# Nanobody substitutions at the surface of a DUF7041 domain

The target is a DUF7041 domain-containing protein from Entelegynae, and the sequence used may represent just one domain. The binder is a 124-residue nanobody.

Target sequence: MEEVSEVKIPAFTPSDPSMWFTMLESTFEIAVPKPITTFRTKYNHCFVSLPSETAMSVRDIIISPEKTDPYAQLKSEIISRCGENKTQELLVGEQHLDR

Starting nanobody: QVQLQESGGGLEQAGDSLRLSCAASGLTSSLYGTGWFRQAPGKEREFVAYIPSIFDFTYYTNSVKGRFTISRDNAKNTVYLQMNSLKPEDTAVYYCARSDFLTPGTDPETYDYWGQGTQVTVSS

Here is the predicted structure of the unmutated complex.
Amino acid sequence: MEEVSEVKIPAFTPSDPSMWFTMLESTFEIAVPKPITTFRTKYNHCFVSLPSETAMSVRDIIISPEKTDPYAQLKSEIISRCGENKTQELLVGEQHLDR
Amino acid sequence: QVQLQESGGGLEQAGDSLRLSCAASGLTSSLYGTGWFRQAPGKEREFVAYIPSIFDFTYYTNSVKGRFTISRDNAKNTVYLQMNSLKPEDTAVYYCARSDFLTPGTDPETYDYWGQGTQVTVSS
């Protein structure tokens, strides 16, 4: 029987997805009985933790994930697409928060 | 060890329906993807459909979209393929497959465990 590591994943933070991934990856490193290291397991735990809106924003990835490192793909696209939403909101609302 | 057993294949007429079942045993995780593939004589296995273990999400190859439906019954550890409006080109051995990857996609190499297959034959 394969041994499965247990994790307590923090709630997703749409306002700072990069920080959320930092916390998520720290959780993988301290998982019991051993760290979570495989990209498939990281992908699964990441994806299960996403709110529905965020999961819908990356639907194209879940239909055809990369074979080599789908976790890195998912992480990069979530960070990028949450950044795009912030930029779009700034362009519509206020222009003086340009960073 | 995960073991998969397909059932429900048979001989049908074009336009008929057939339902395949894939019973799984030896599951070790609640996070996995299950897919159906098919292989006609002299051809490589091709993707038909897949379903993750925990989401209301399904994906189909274009040639079966609207005719086939994949579904799951997690209490029975079983995945189904409902095949409606069968065509002679649906004739193949149908395989169920499982991946430890929740959304394994369309490539058979992403699937770790395979059943023995069940023959579906559709005559015109």

The site comprises helical target residues R40, Y43, N44, H45, F47, V48, R59, I62 and I63, with L50, S64, P65 and K67 in loops. All structures and effects on binding come from computational prediction, not measurement. Numbering is sequential along each chain and follows no antibody scheme. Each round substitutes nanobody residues in the parent, the best design so far.

## The CDR3 core and the neighbouring CDR2

Round 1 introduces T103→I. The original threonine hydrogen-bonds to target Y43 and rests against target I62. With the substitution applied, predicted binding is greatly reduced. No reliable pose emerges, perhaps because isoleucine is larger and lacks the hydroxyl that engages Y43.

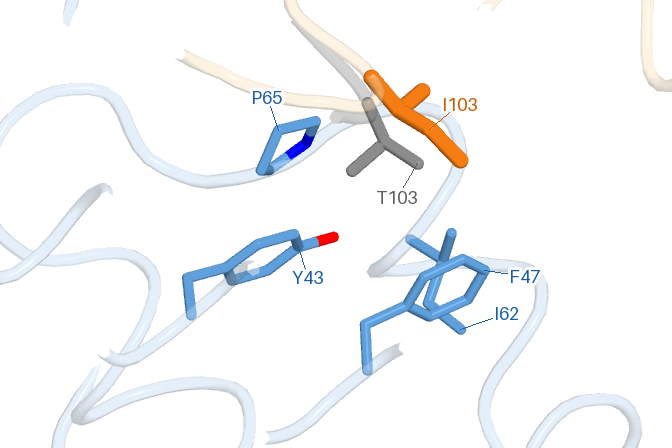
T103→I near target Y43, F47, I62 and P65, with the old side chain gray, the new one orange and target residues blue. Dashes in these pictures mark polar contacts in a single prediction; a bond that most other predictions lack is treated as absent in the text.

Round 2 makes F101→P, replacing a ring that lies against target R40, P65 and P70. The modelled effect is strongly unfavorable, and the complex becomes uncertain. Proline may distort the backbone between nanobody D100 and L102, whose main-chain atoms hydrogen-bond to target N44.

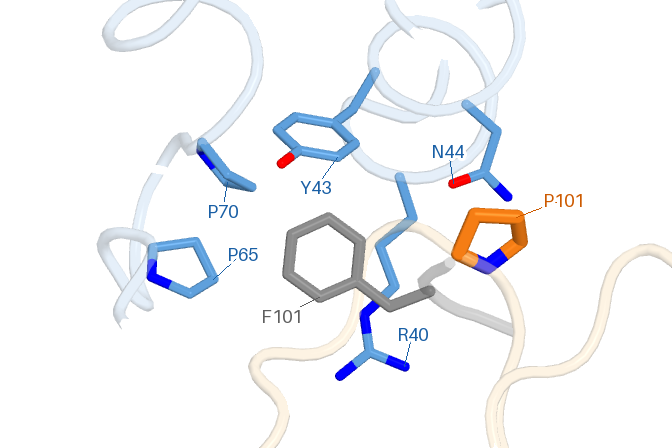
F101→P overlaid on the parent's pose, with target R40, Y43, N44, P65 and P70.

In round 3, F57→K replaces a CDR2 ring in contact with target I62. In predicted binding, the variant is severely impaired. It cannot be placed with confidence, and a charged side chain is plausibly a poor cover for this nonpolar surface.

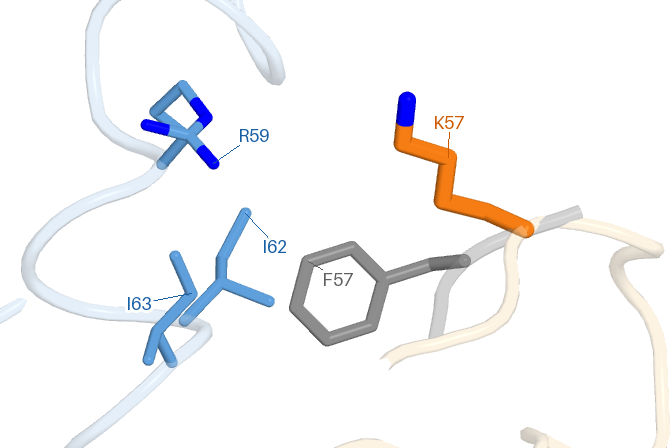
F57→K beside target R59, I62 and I63.

## CDR3 beside the target's P65 loop

Round 4 tests P104→F, where the proline only grazes target P65. The substitution is predicted to disfavor complex formation strongly, leaving no dependable pose. So light a contact does not explain the loss; proline may instead hold CDR3 in shape.

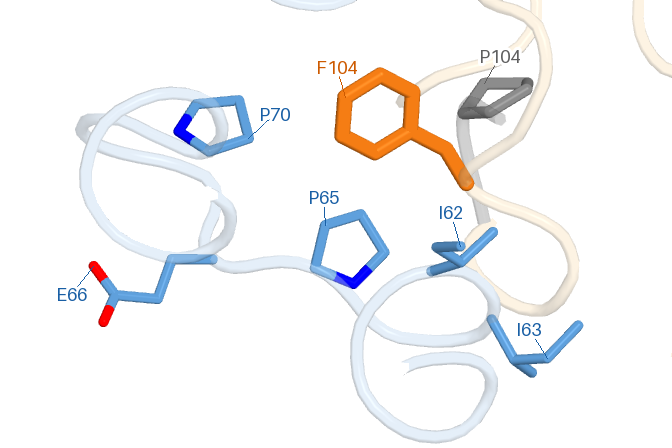
P104→F among target I62, I63, P65, E66 and P70.

Round 5 combines P104→I + T110→V, changing the same proline and a threonine that brushes target R40 and K67. The pair is predicted to be a major setback, again without a credible complex. Losing the proline could suffice, given round 4, but the two effects cannot be separated.

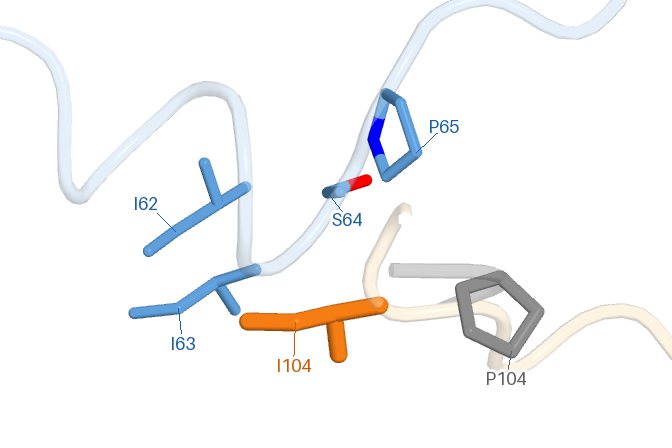
P104→I overlaid on the parent's pose, with target I62, I63, S64 and P65.

## The surface around target F47

Round 6 makes F55→K in CDR2, where the phenylalanine sits against target F47. The substitution is expected to improve binding, and the variant becomes the parent. Lysine lies along target F47 and V48 and hydrogen-bonds to the backbone of V48 and L50. Nanobody F57 also gains contact with F47, while F101 loses target P65. The gain probably reflects lysine's dual character: its hydrocarbon stem preserves packing while its amino group reaches carbonyls at the end of the helix.

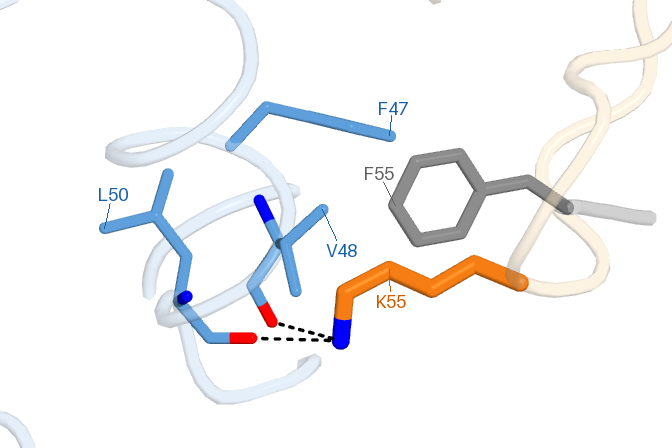
F55→K with target F47, V48 and L50.

Round 7 introduces L102→T. The leucine contacts target N44 and F47, and its backbone hydrogen-bonds to N44. With threonine in place, modelled binding is reduced. These contacts persist and a further hydrogen bond to N44 appears, so the added bond presumably fails to compensate for a smaller nonpolar surface against F47.

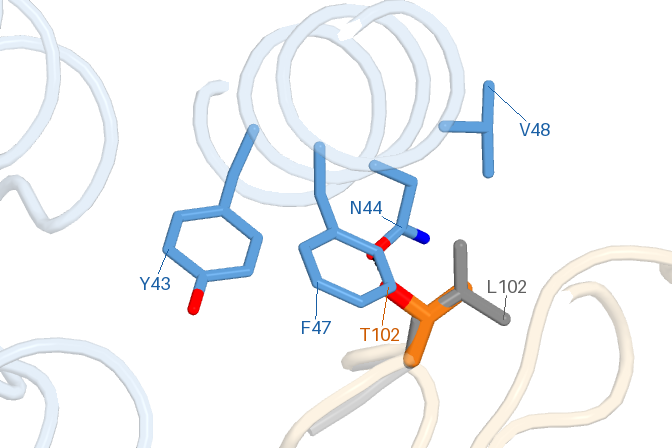
L102→T with target Y43, N44, F47 and V48.

Round 8 tests F57→A, at a ring that now spans target F47, R59 and I62. The predicted effect is unfavorable. Alanine retains only F47, and nanobody L31 loses its packing against target N44. Together with round 3, this suggests that position 57 needs a large nonpolar side chain.

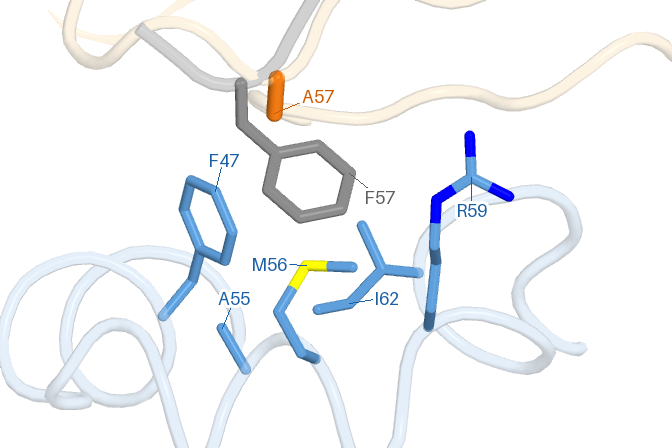
F57→A with target F47, A55, M56, R59 and I62.

## The contacts at target R40, Y43 and F47

Round 9 makes F101→L, where the ring now meets target R40, Y43 and P70. Computed binding is improved, and the leucine is carried forward. It keeps the same partners, while nanobody K55 gains a hydrogen bond to the backbone of target F47. A smaller side chain may let the nanobody settle more closely, provided it leaves the backbone free in a way proline does not.

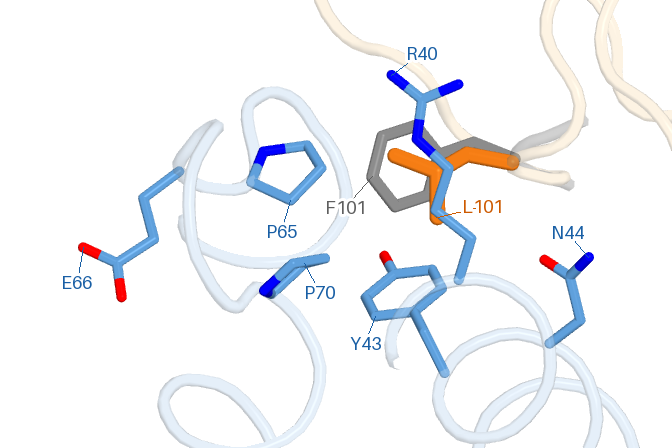
F101→L with target R40, Y43, N44, P65, E66 and P70.

Round 10 introduces P52→I at a CDR2 position with no consistent target contact. The model leaves complex formation essentially unaffected, so the parent stands. Isoleucine reaches target F47, nanobody I54 and L101 gain contact with target V48 and P65 respectively, and nanobody T106 forms a backbone hydrogen bond with target I63. However, nanobody K55 and F57 lose their packing on F47, and T103 loses its bond to the target I62 backbone. Gains and losses appear to cancel.

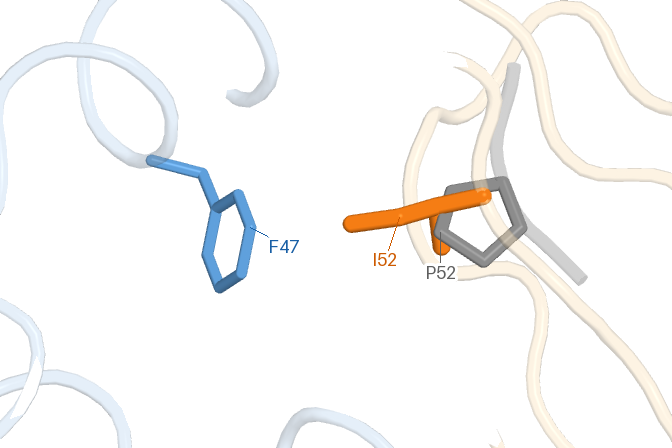
P52→I beside target F47.

## The contacts between target Y43 and I63

Round 11 combines Y50→V + T103→W. The tyrosine rests on target I63 and hydrogen-bonds to the backbone of I62 and I63. The threonine hydrogen-bonds to target Y43 and the I62 backbone while touching F47 and I62. The pair is predicted to be a severe setback, with no trustworthy pose. Both hydroxyls disappear and tryptophan may crowd the site, though neither substitution can be singled out.

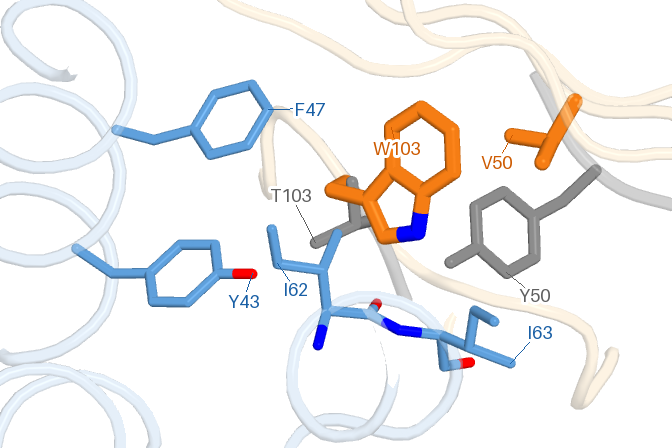
Y50→V + T103→W with target Y43, F47, I62 and I63.

Round 12 replaces the same threonine alone, through T103→K. This is expected to weaken binding greatly, and no convincing complex results. Lysine can donate hydrogen bonds, but is probably too long and too highly charged for the space between target Y43, F47 and I62.

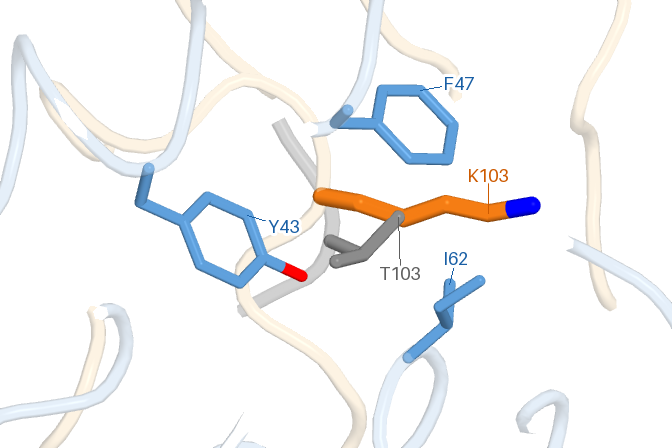
T103→K with target Y43, F47 and I62.

Round 13 makes T103→V, exchanging the hydroxyl that bonds to target Y43 and I62 for a methyl group. With this applied, predicted binding is greatly reduced. Valine still touches target F47 and I62, and nanobody I54 gains target V48, but the threonine's hydrogen bonds vanish, as does that from nanobody Y50 to the I62 backbone. Because valine nearly matches threonine in shape, this is the clearest indication that the hydroxyl itself matters.

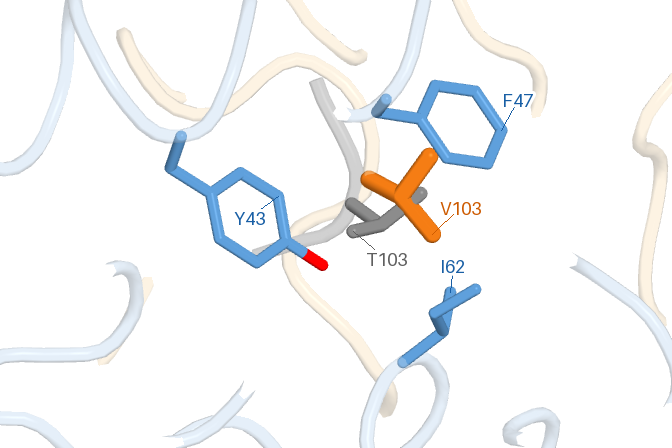
T103→V with target Y43, F47 and I62.

## The helix from target R40 to V48

Round 14 pairs K55→V + Y59→F. The lysine lies on target F47 and V48 and bonds to the backbone of F47, V48 and L50; the tyrosine contacts target I63. The computed effect is unfavorable. Phenylalanine preserves the I63 contact, whereas valine merely touches F47. The lost hydrogen bonds are the likelier cause, although the pair does not isolate them.

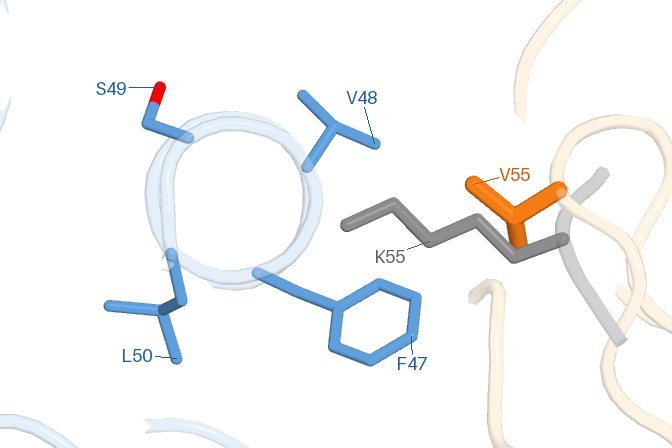
K55→V with target F47, V48, S49 and L50.

Round 15 changes that lysine and its backbone contacts alone, through K55→L. The variant's predicted binding is impaired. Leucine maintains packing with target F47 and V48, and nanobody I54 gains V48, but the hydrogen bonds are absent. As with the original phenylalanine, nonpolar contact alone seems to offer less than lysine does.

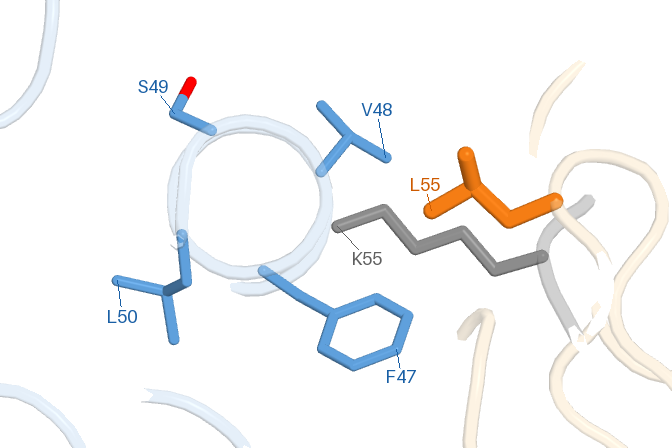
K55→L with target F47, V48, S49 and L50.

Round 16 combines L31→F + L101→V. In CDR1, L31 only skims target N44 and H45, while L101 contacts target R40, Y43 and P70. The pair is predicted to favor complex formation and is retained. F31 lies against target N44, H45 and V48, and V101 keeps R40 and Y43 but gives up P70. Fuller coverage of the helix by the ring is a plausible explanation, but neither substitution can be credited individually.

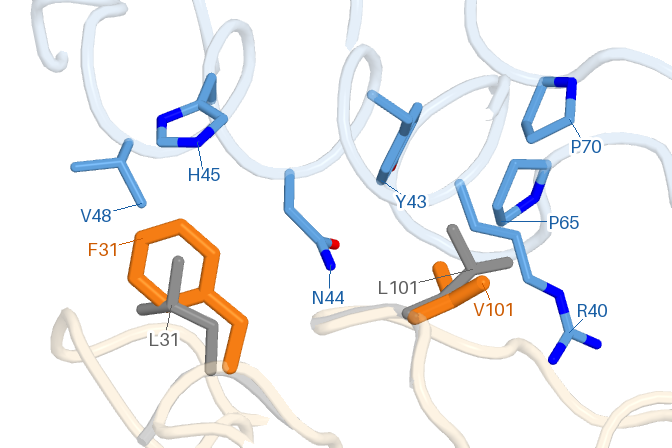
L31→F + L101→V with target R40, Y43, N44, H45, V48, P65 and P70.

## The interface as a whole

The best design overall is that of round 16, which differs from the start by L31→F + F55→K + F101→V. Its modelled interface is confident and its predicted binding far better than the starting design's.

Final nanobody: QVQLQESGGGLEQAGDSLRLSCAASGLTSSFYGTGWFRQAPGKEREFVAYIPSIKDFTYYTNSVKGRFTISRDNAKNTVYLQMNSLKPEDTAVYYCARSDVLTPGTDPETYDYWGQGTQVTVSS

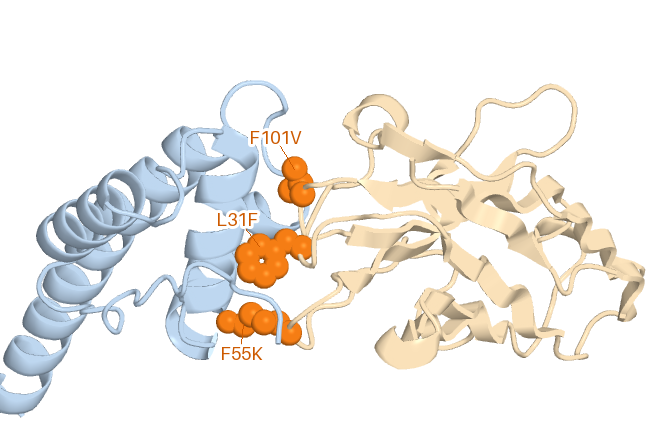
The final complex, with the target pale blue, the nanobody pale orange and side chains that differ from the start as orange spheres.

For this target, the predictions favor nonpolar packing anchored by well-placed hydrogen bonds. Nanobody position 103 calls for threonine, whose hydroxyl serves target Y43 and the I62 backbone, and position 55 for lysine, which reaches the backbone of target F47, V48 and L50. Nanobody F57 and L102 supply nonpolar bulk around target F47. Position 101 suits an aliphatic residue against target R40 and Y43, with valine tested only alongside the ring at 31.

The final model also retains hydrogen bonds from nanobody Y50 to the target I62 and I63 backbone, and from the nanobody backbone at 100 and 102 to target N44. Salt bridges join nanobody D107 and E109 to target K67, and D112 to target R40, although these acidic residues remain untested.

The predictions argue against replacing nanobody T103 or P104, introducing proline at 101, shrinking 57 or 102, placing lysine at 57, or making 55 purely nonpolar.